# Mutating a nanobody against a Fibrobacter hexapeptide repeat protein

Target, a Fibrobacter transferase family hexapeptide repeat protein (possibly one domain): MNFSEFKNAIKKQAYIESASEMHIHMHEAVERSRRITAEINGGFHTADELRELFFTLTGQPADKTFALFPPFYADYGQNITVGKNVFINSGCCFQDHGGIEIGDGSLIGQQVCSA

Starting nanobody: EVQLQASGGGLVQAGGSLRLSCAASGRTISDRPMAWFRQAPGKEREFVTAILRSGVPLSYTDSVKGRFTISRDNAKNTVYLEMNSLKPEDTAVYYCATPDRDNNGYIDRPEVYDYWGQGTQVTVSS

Computed backbone of the complex, before any changes:
């Protein structure tokens, strides 16, 4: 089962606990997120680099109005959608199992966690 | 419309080094990520590493961490893979790949990539 199949299973309300392949793909998705957030959080990055890394994590088309101050954490990353002119301040973590949508103009304060 | 040419493979003893090149023609690749994958005999194609359009390297497999370094030279429209401390387990055909547009997607998944090089053989002897 690839990740696209995993997302479709969730959409169809497939029962994750009933499939050992789905457990493996959840683990792989978390590991992918951890690799990308480790890069976001490690060393200095410019605003453009942080933007590119964030949208690599989410898999969405990059939005040049977006800004992020690390550190940042996400369980999957790909279930996060941001609108235009969004700023995420340092220390935020998103548990995006059920999806997280951040609307236009949102200013997310420091150390905000959760879905 | 993008053609990728991977080169620089060869036979090397364990502990040795190689530098692979992936030269692009037909269109510049400076506005998109580039990745290296490898495929050992009888195995599925495996993600090795990628470099973002900004030059930020991303996501190594555990088996190559600390030994392989990806870089890009946008003036030459070329991406490189420096492979050090090579092991017999690194024996594979190495492929470079790039997507059709700058959408990053899941950069470690082959389905994100629209253009693939022909591959270059790396053989590491004991």
């Amino acid at each position: 089962m690839n990740f696209s199949e995993f997302k479709n299973a969730i959409k169809k309300q497939a029962y994750i606990e009933s499939a050992s392949e789905m457990h493996i793909h959840m683990h792989e998705a978390v590991e992918r997120s951890r690799r990308i957030t480790a890069e976001i959080n490690g060393g200095f990055h410019t605003a453009d680099e942080l933007r590119e890394l964030f949208f690599t994590l989410t898999g969405q088309p990059a939005d040049k109005t977006f800004a992020l101050f690390p550190p940042f954490y996400a369980d999957y990353g790909q279930n996060i959608t941001v609108g235009k002119n969004v700023f995420i301040n340092s220390g935020c973590c998103f548990q995006d199992h059920g999806g997280i949508e951040i609307g236009d103009g949102s200013l997310i304060g420091q150390q905000v966690c959760s879905a | 419309e993008v053609q990728l040419q991977a080169s620089g493979g060869g036979l090397v003893q364990a502990g040795g080094s190689l530098r692979l090149s992936c030269a692009a023609s037909g269109r510049t690749i400076s506005d998109r990520p580039m990745a290296w994958f490898r495929q050992a005999p009888g195995k599925e194609r495996e993600f090795v590493t990628a470099i973002l359009r900004s030059g930020v390297p991303l996501s190594y497999t555990d088996s190559v961490k600390g030994r392989f370094t990806i870089s890009r030279d946008n003036a030459k429209n070329t991406v490189y893979l420096e492979m050090n401390s090579l092991k017999p387990e690194d024996t594979a055909v190495y492929y470079c790949a790039t997507p059709d547009r700058d959408n990053n997607g899941y950069i470690d998944r082959p389905e994100v990539y629209d253009y693939w090089g022909q591959g270059t053989q790396v053989t590491v002897s004991s």

The site is largely helical. The binder's CDR2 loop meets acidic target residues E39, D48, E49 and E52, along with H45 and L53, while CDR3 lies against target R32 and T56. Nothing here is measured: structures and binding effects are computational predictions.

Numbering is sequential along each chain, and residues are the binder's unless marked as the target's. Each mutant is built on, and compared with, the template: the best design so far.

## S54N+Y106H

S54 in CDR2 hydrogen-bonds to target E52. Y106 in CDR3 rests against target F3, R32 and Q78, hydrogen-bonding to the last. If only improved binders are worth making, does S54N+Y106H qualify?

Prediction: It doesn't; computed binding drops sharply. No reliable pose emerges. Asparagine may fit poorly where serine's hydroxyl sat, or histidine may cover too little surface.

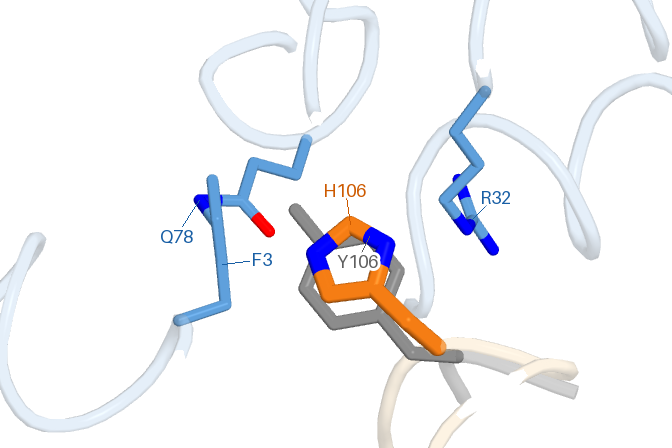
Y106H overlaid on the template pose near target F3, R32 and Q78, with the old side chain gray, the new orange and target residues blue. These views use one predicted model apiece and draw its polar contacts as dashes; only those that persist from model to model count as bonds in the text.

## V56K+N104H

V56 in CDR2 nestles among target E39, H45, E49 and L53; N104 in CDR3 has no lasting contact. Should V56K+N104H count as a gain-of-binding mutant?

Prediction: No, it is expected to lose heavily. The model cannot place it confidently. Despite nearby acids, lysine may be too long for valine's niche, though N104H could also contribute.

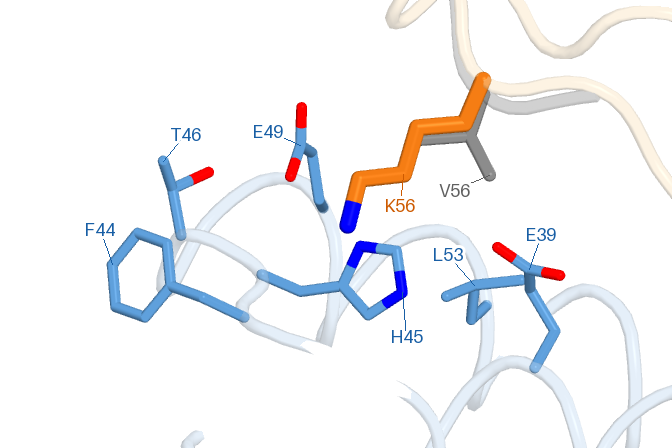
V56K overlaid on the template pose near target E39, H45, E49 and L53.

## S54G+S59R

S54 hydrogen-bonds to target E52, and S59 in CDR2 touches target R35. Is S54G+S59R a stronger binder?

Prediction: No, it is modelled as far weaker, with no dependable pose. Glycine removes a hydrogen-bonding hydroxyl, and arginine puts positive charge near target R35; either could hurt.

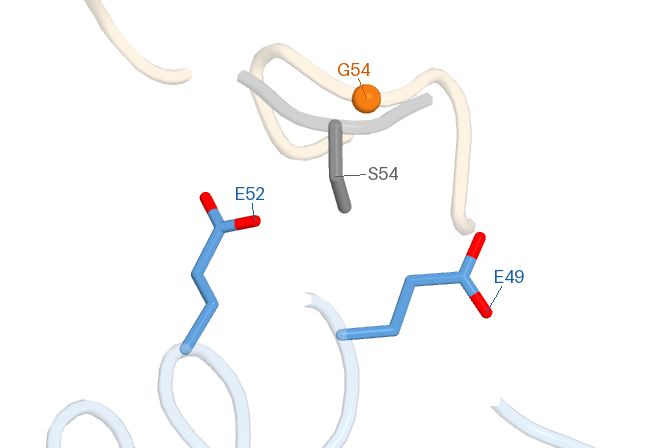
S54G overlaid on the template pose near target E49 and E52.

## S54T+D108E

S54 bonds to target E52 through backbone and side chain; D108 in CDR3 forms a salt bridge with target R32. Compared with the template, does S54T+D108E improve binding?

Prediction: Yes, computed binding improves, and this becomes the template. T54 keeps both bonds and adds packing against target D48 and E49, plausibly through its extra methyl. E108 preserves the bridge. Framework Y60 now touches target R35 and I36, and D62 pairs with target R35, although R53 loses its bridge to target E52.

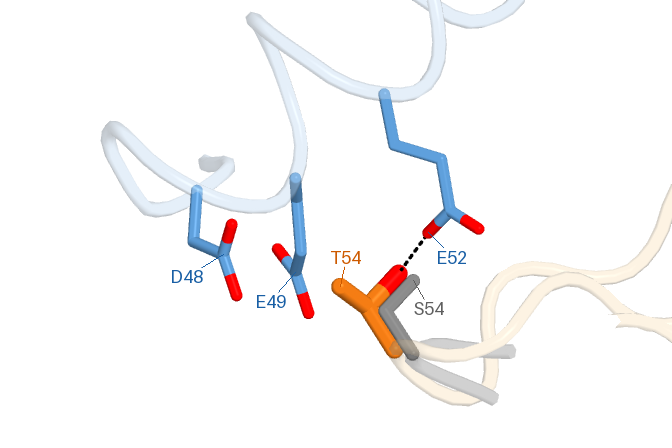
S54T beside target D48, E49 and E52.

## P57E+R109A

P57 in CDR2 grazes target E39; R109 in CDR3 has no stable partner. True or false: P57E+R109A weakens binding.

Prediction: True, it is predicted to be weaker. Neither new residue holds a contact. R53 regains its bridge, but L52, V56 and Y106 lose packing on target L53, H45 and Q78, respectively. Proline may help shape CDR2.

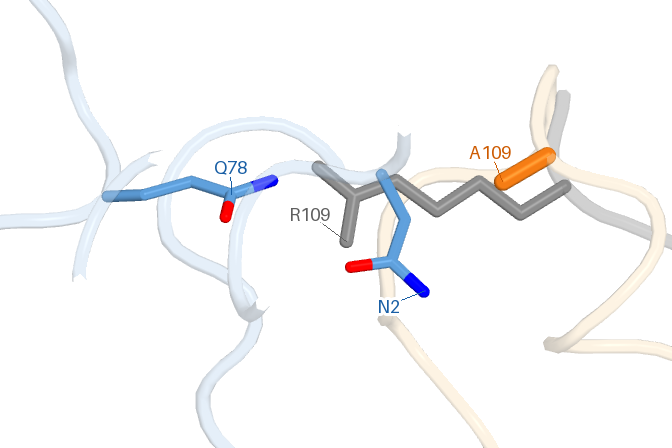
R109A with target N2 and Q78.

## T54S+G105P

T54 contacts target D48, E49 and E52, while G105 in CDR3 skims target R32, T56 and G59. Does T54S+G105P merit a budget reserved for improvements?

Prediction: It doesn't; modelled binding goes down. P105 touches target G59 and makes a backbone bond to target R32, and other polar contacts appear. However, S54 loses threonine's packing and D62 its bridge to target R35. The missing methyl or a stiffened CDR3 could be responsible.

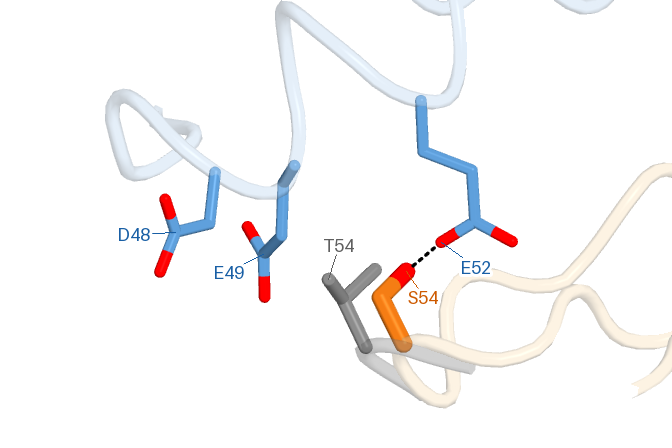
T54S beside target D48, E49 and E52.

## P33A+V112L

Neither P33 in CDR1 nor V112 in CDR3 steadily touches the target. Is P33A+V112L a gain-of-binding mutant?

Prediction: Yes, it gains predicted binding and becomes the template. The new residues also lack steady contacts, but N104 now hydrogen-bonds to target R32 and T56, while I107 leaves target T56 and Y60 leaves target I36. The benefit is probably indirect, through loop positioning.

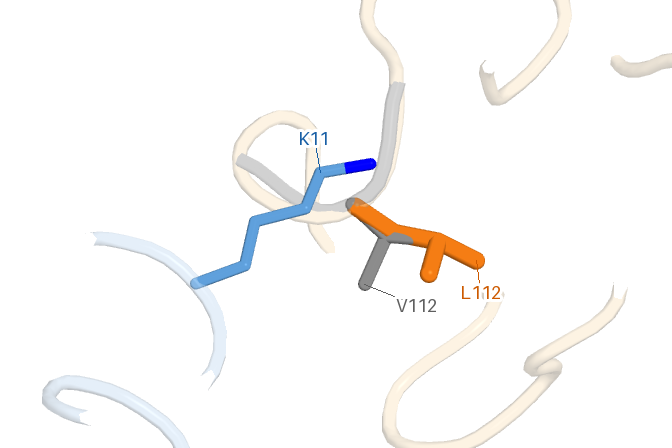
V112L near target K11, with the old binder overlaid on the new pose.

## P99L+Y106F

In CDR3, P99 has no regular partner, while Y106 touches and hydrogen-bonds to target Q78. Does P99L+Y106F bind more strongly?

Prediction: Yes, it is modelled as stronger, and both mutations carry forward. L99 makes no steady contact and F106 only brushes target R32. However, D102 now meets target P61, and G105 gains a backbone bond to target R32. CDR3 may settle better, making tyrosine's hydroxyl dispensable.

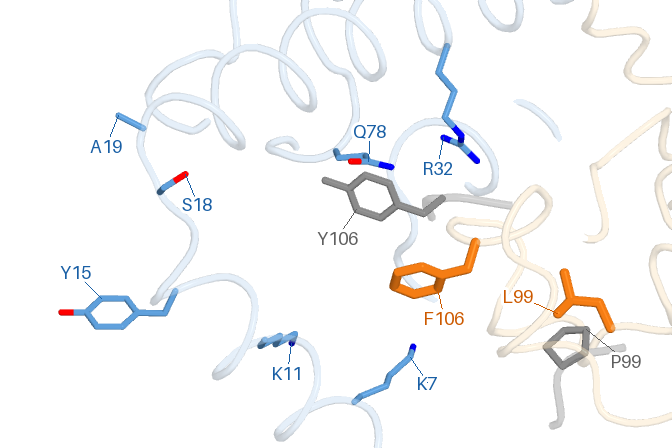
P99L+Y106F with target residues including K11, Y15, R32 and Q78.

## N104A+G105L

N104 and G105 both make backbone bonds to target R32, and N104 also hydrogen-bonds to target T56. Does N104A+G105L improve on the template?

Prediction: No, computed binding declines steeply. The pose moves, those bonds disappear, and D102 leaves target P61. L105 reaches target G59 and F106 reaches target Q78, apparently poor compensation for the lost hydrogen bonds.

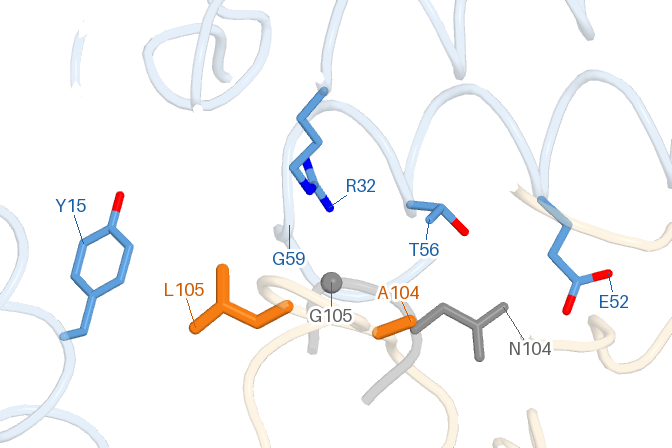
N104A+G105L near target R32, T56 and G59.

## V56I+E108R

V56 sits among target E39, H45, E49 and L53; E108 pairs with target R32. True or false: V56I+E108R makes a weaker binder.

Prediction: True, it is expected to be much weaker. No convincing pose is found. Replacing a salt bridge with two facing positive charges is the likelier cause, though isoleucine may also crowd its niche.

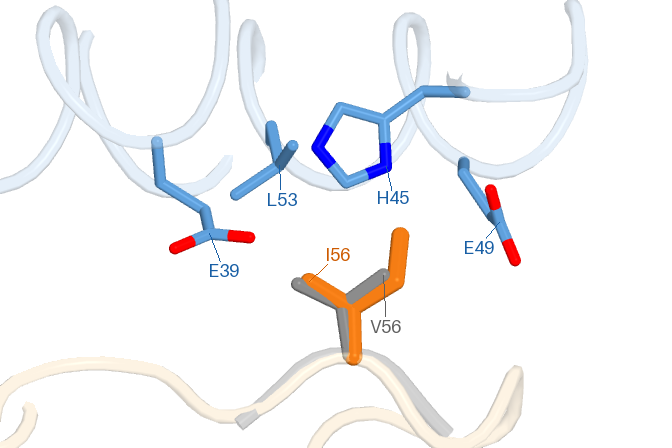
V56I overlaid on the template pose near target E39, H45, E49 and L53.

## R53L+N104Q

R53 in CDR2 forms salt bridges with target D48 and E52 in this template; N104 bonds to target R32 and T56. With funds only for better binders, does R53L+N104Q qualify?

Prediction: It doesn't; predicted binding falls a long way. L53 keeps only a backbone bond to target E52, and the longer Q104 switches to that same glutamate. D102 and E108 also lose packing. Losing charge pairing in one loop and anchoring in the other probably explains the drop.

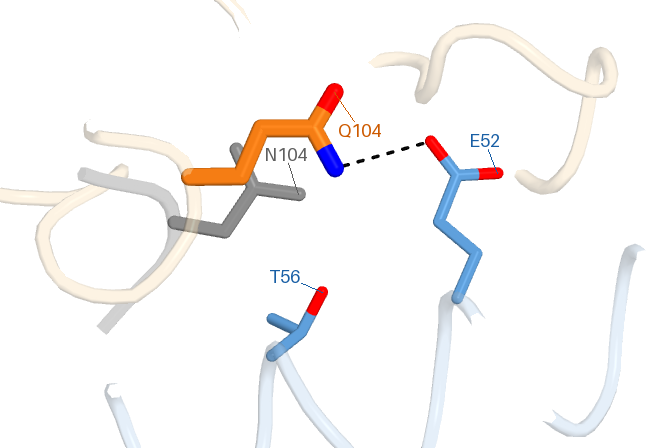
N104Q near target E52 and T56.

## G105A+P110E

G105 makes a backbone bond to target R32; P110 in CDR3 has no persistent contact. Should G105A+P110E be considered a gain?

Prediction: No, it loses much of its modelled binding. A105 keeps the bond and touches target G59, E110 finds no partner, and D102 leaves target P61. These small changes hardly explain the loss; altered loop shape might.

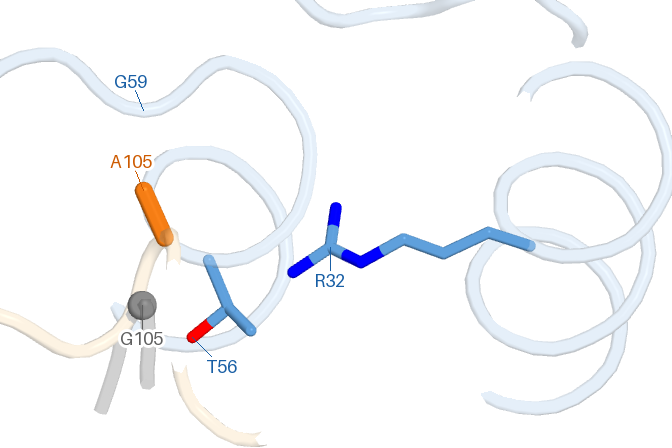
G105A near target R32, T56 and G59.

## P57R+L112I

P57 lightly touches target E39, and L112 has no steady contact. Is P57R+L112I a stronger binder?

Prediction: No, it is computed to be weaker. The replacements make similarly little contact. Despite gains elsewhere, D102 leaves target P61, and L52 and V56 lose the same packing as with P57E+R109A. That recurrence with opposite charges suggests proline's shape matters.

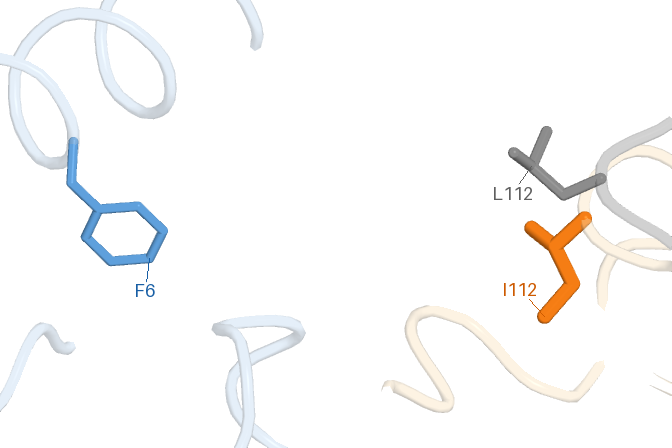
L112I near target F6.

## V56R+G105A

V56 contacts target E39, H45, E49 and L53, and the G105 backbone bonds to target R32. Relative to the template, does V56R+G105A improve binding?

Prediction: No, expected binding declines greatly. R56 forms a salt bridge with target E39 but loses target E49 and L53. A105 trades its backbone bond for packing on target F3 and G59. Although N103 and F106 add contacts, the original close fit seems to matter more.

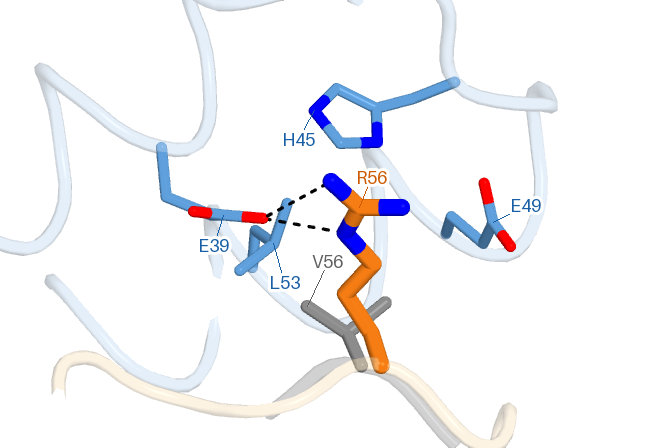
V56R among target E39, H45, E49 and L53.

## N104S+G105I

N104 bonds to target R32 and T56, and G105 to target R32. True or false: N104S+G105I weakens the binder.

Prediction: True, it is modelled as far weaker. I105 retains the backbone bond, but S104 merely grazes target G59, and D102 leaves target P61. Serine may be too short to replace asparagine, and isoleucine may distort the loop.

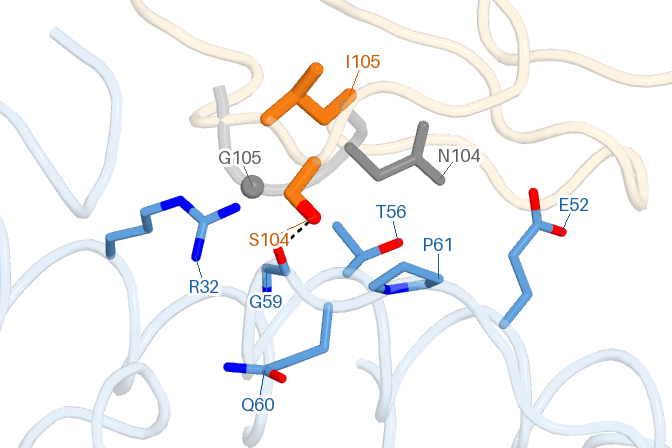
N104S+G105I near target R32, T56, G59 and P61.

## L52M+E108S

L52 in CDR2 lies against target E52 and L53; E108 pairs with target R32. Does L52M+E108S earn a place among improved binders?

Prediction: It doesn't; computed binding plunges, leaving no trustworthy pose. Serine cannot form the salt bridge, a likely cause, though flexible methionine may also fit less well than leucine.

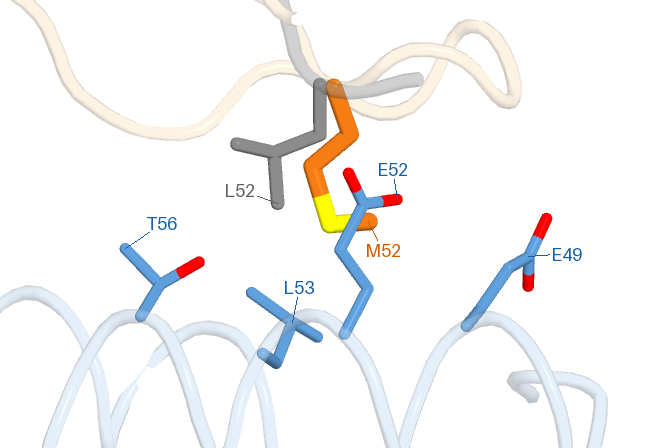
L52M overlaid on the template pose near target E52 and L53.

## N103D+L112F

Neither N103 nor L112, both in CDR3, holds a target contact. Is N103D+L112F a gain-of-binding mutant?

Prediction: No, predicted binding is about neutral, so the template stays. Neither replacement finds a steady partner, which may explain the tolerance, and Y60 regains contact with target I36.

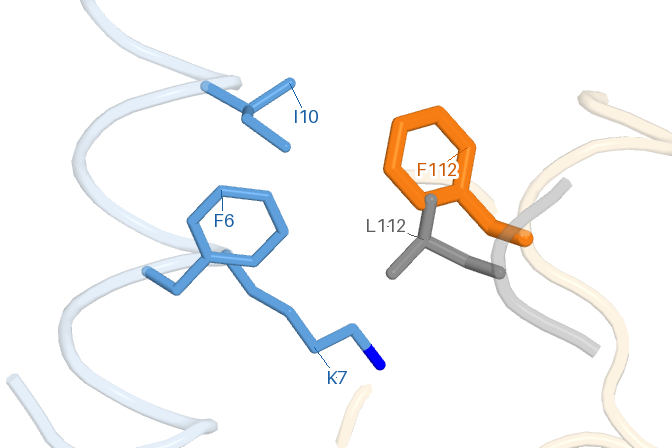
L112F near target F6, K7 and I10.

## What this target wants from a binder

The best design carries P33A+S54T+P99L+Y106F+D108E+V112L. It is predicted to bind far better than the start, with a moderately confident interface.

Final sequence: EVQLQASGGGLVQAGGSLRLSCAASGRTISDRAMAWFRQAPGKEREFVTAILRTGVPLSYTDSVKGRFTISRDNAKNTVYLEMNSLKPEDTAVYYCATLDRDNNGFIERPELYDYWGQGTQVTVSS

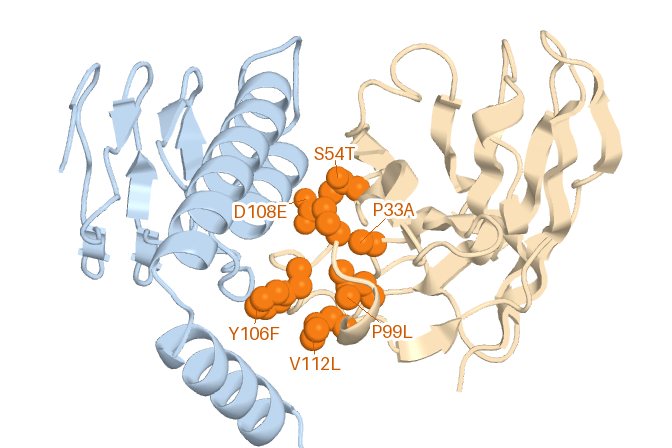
The final complex, with the target pale blue, the binder pale orange and the changed side chains as orange spheres.

Because mutations come in pairs, individual preferences remain inferences. In CDR2, the predictions favor leucine at 52 against target E52 and L53, positive R53 facing target D48 and E52, and threonine at 54 for both hydrogen bonding and packing. Compact, nonpolar V56 suits the niche beside target H45 and L53, with P57 probably supporting it. Framework Y60 adds contact with target R32 and R35.

In CDR3, the predictions favor an acid at 108 for target R32, asparagine at 104 for target R32 and T56, glycine at 105, and D102 resting against target P61. Changes at 33, 99 and 112 may help indirectly.

The models argue against removing the charges at 53 and 108, putting long basic residues at 56, replacing P57 or N104, and adding any of the tested side chains at 105, even when doing so creates new contacts.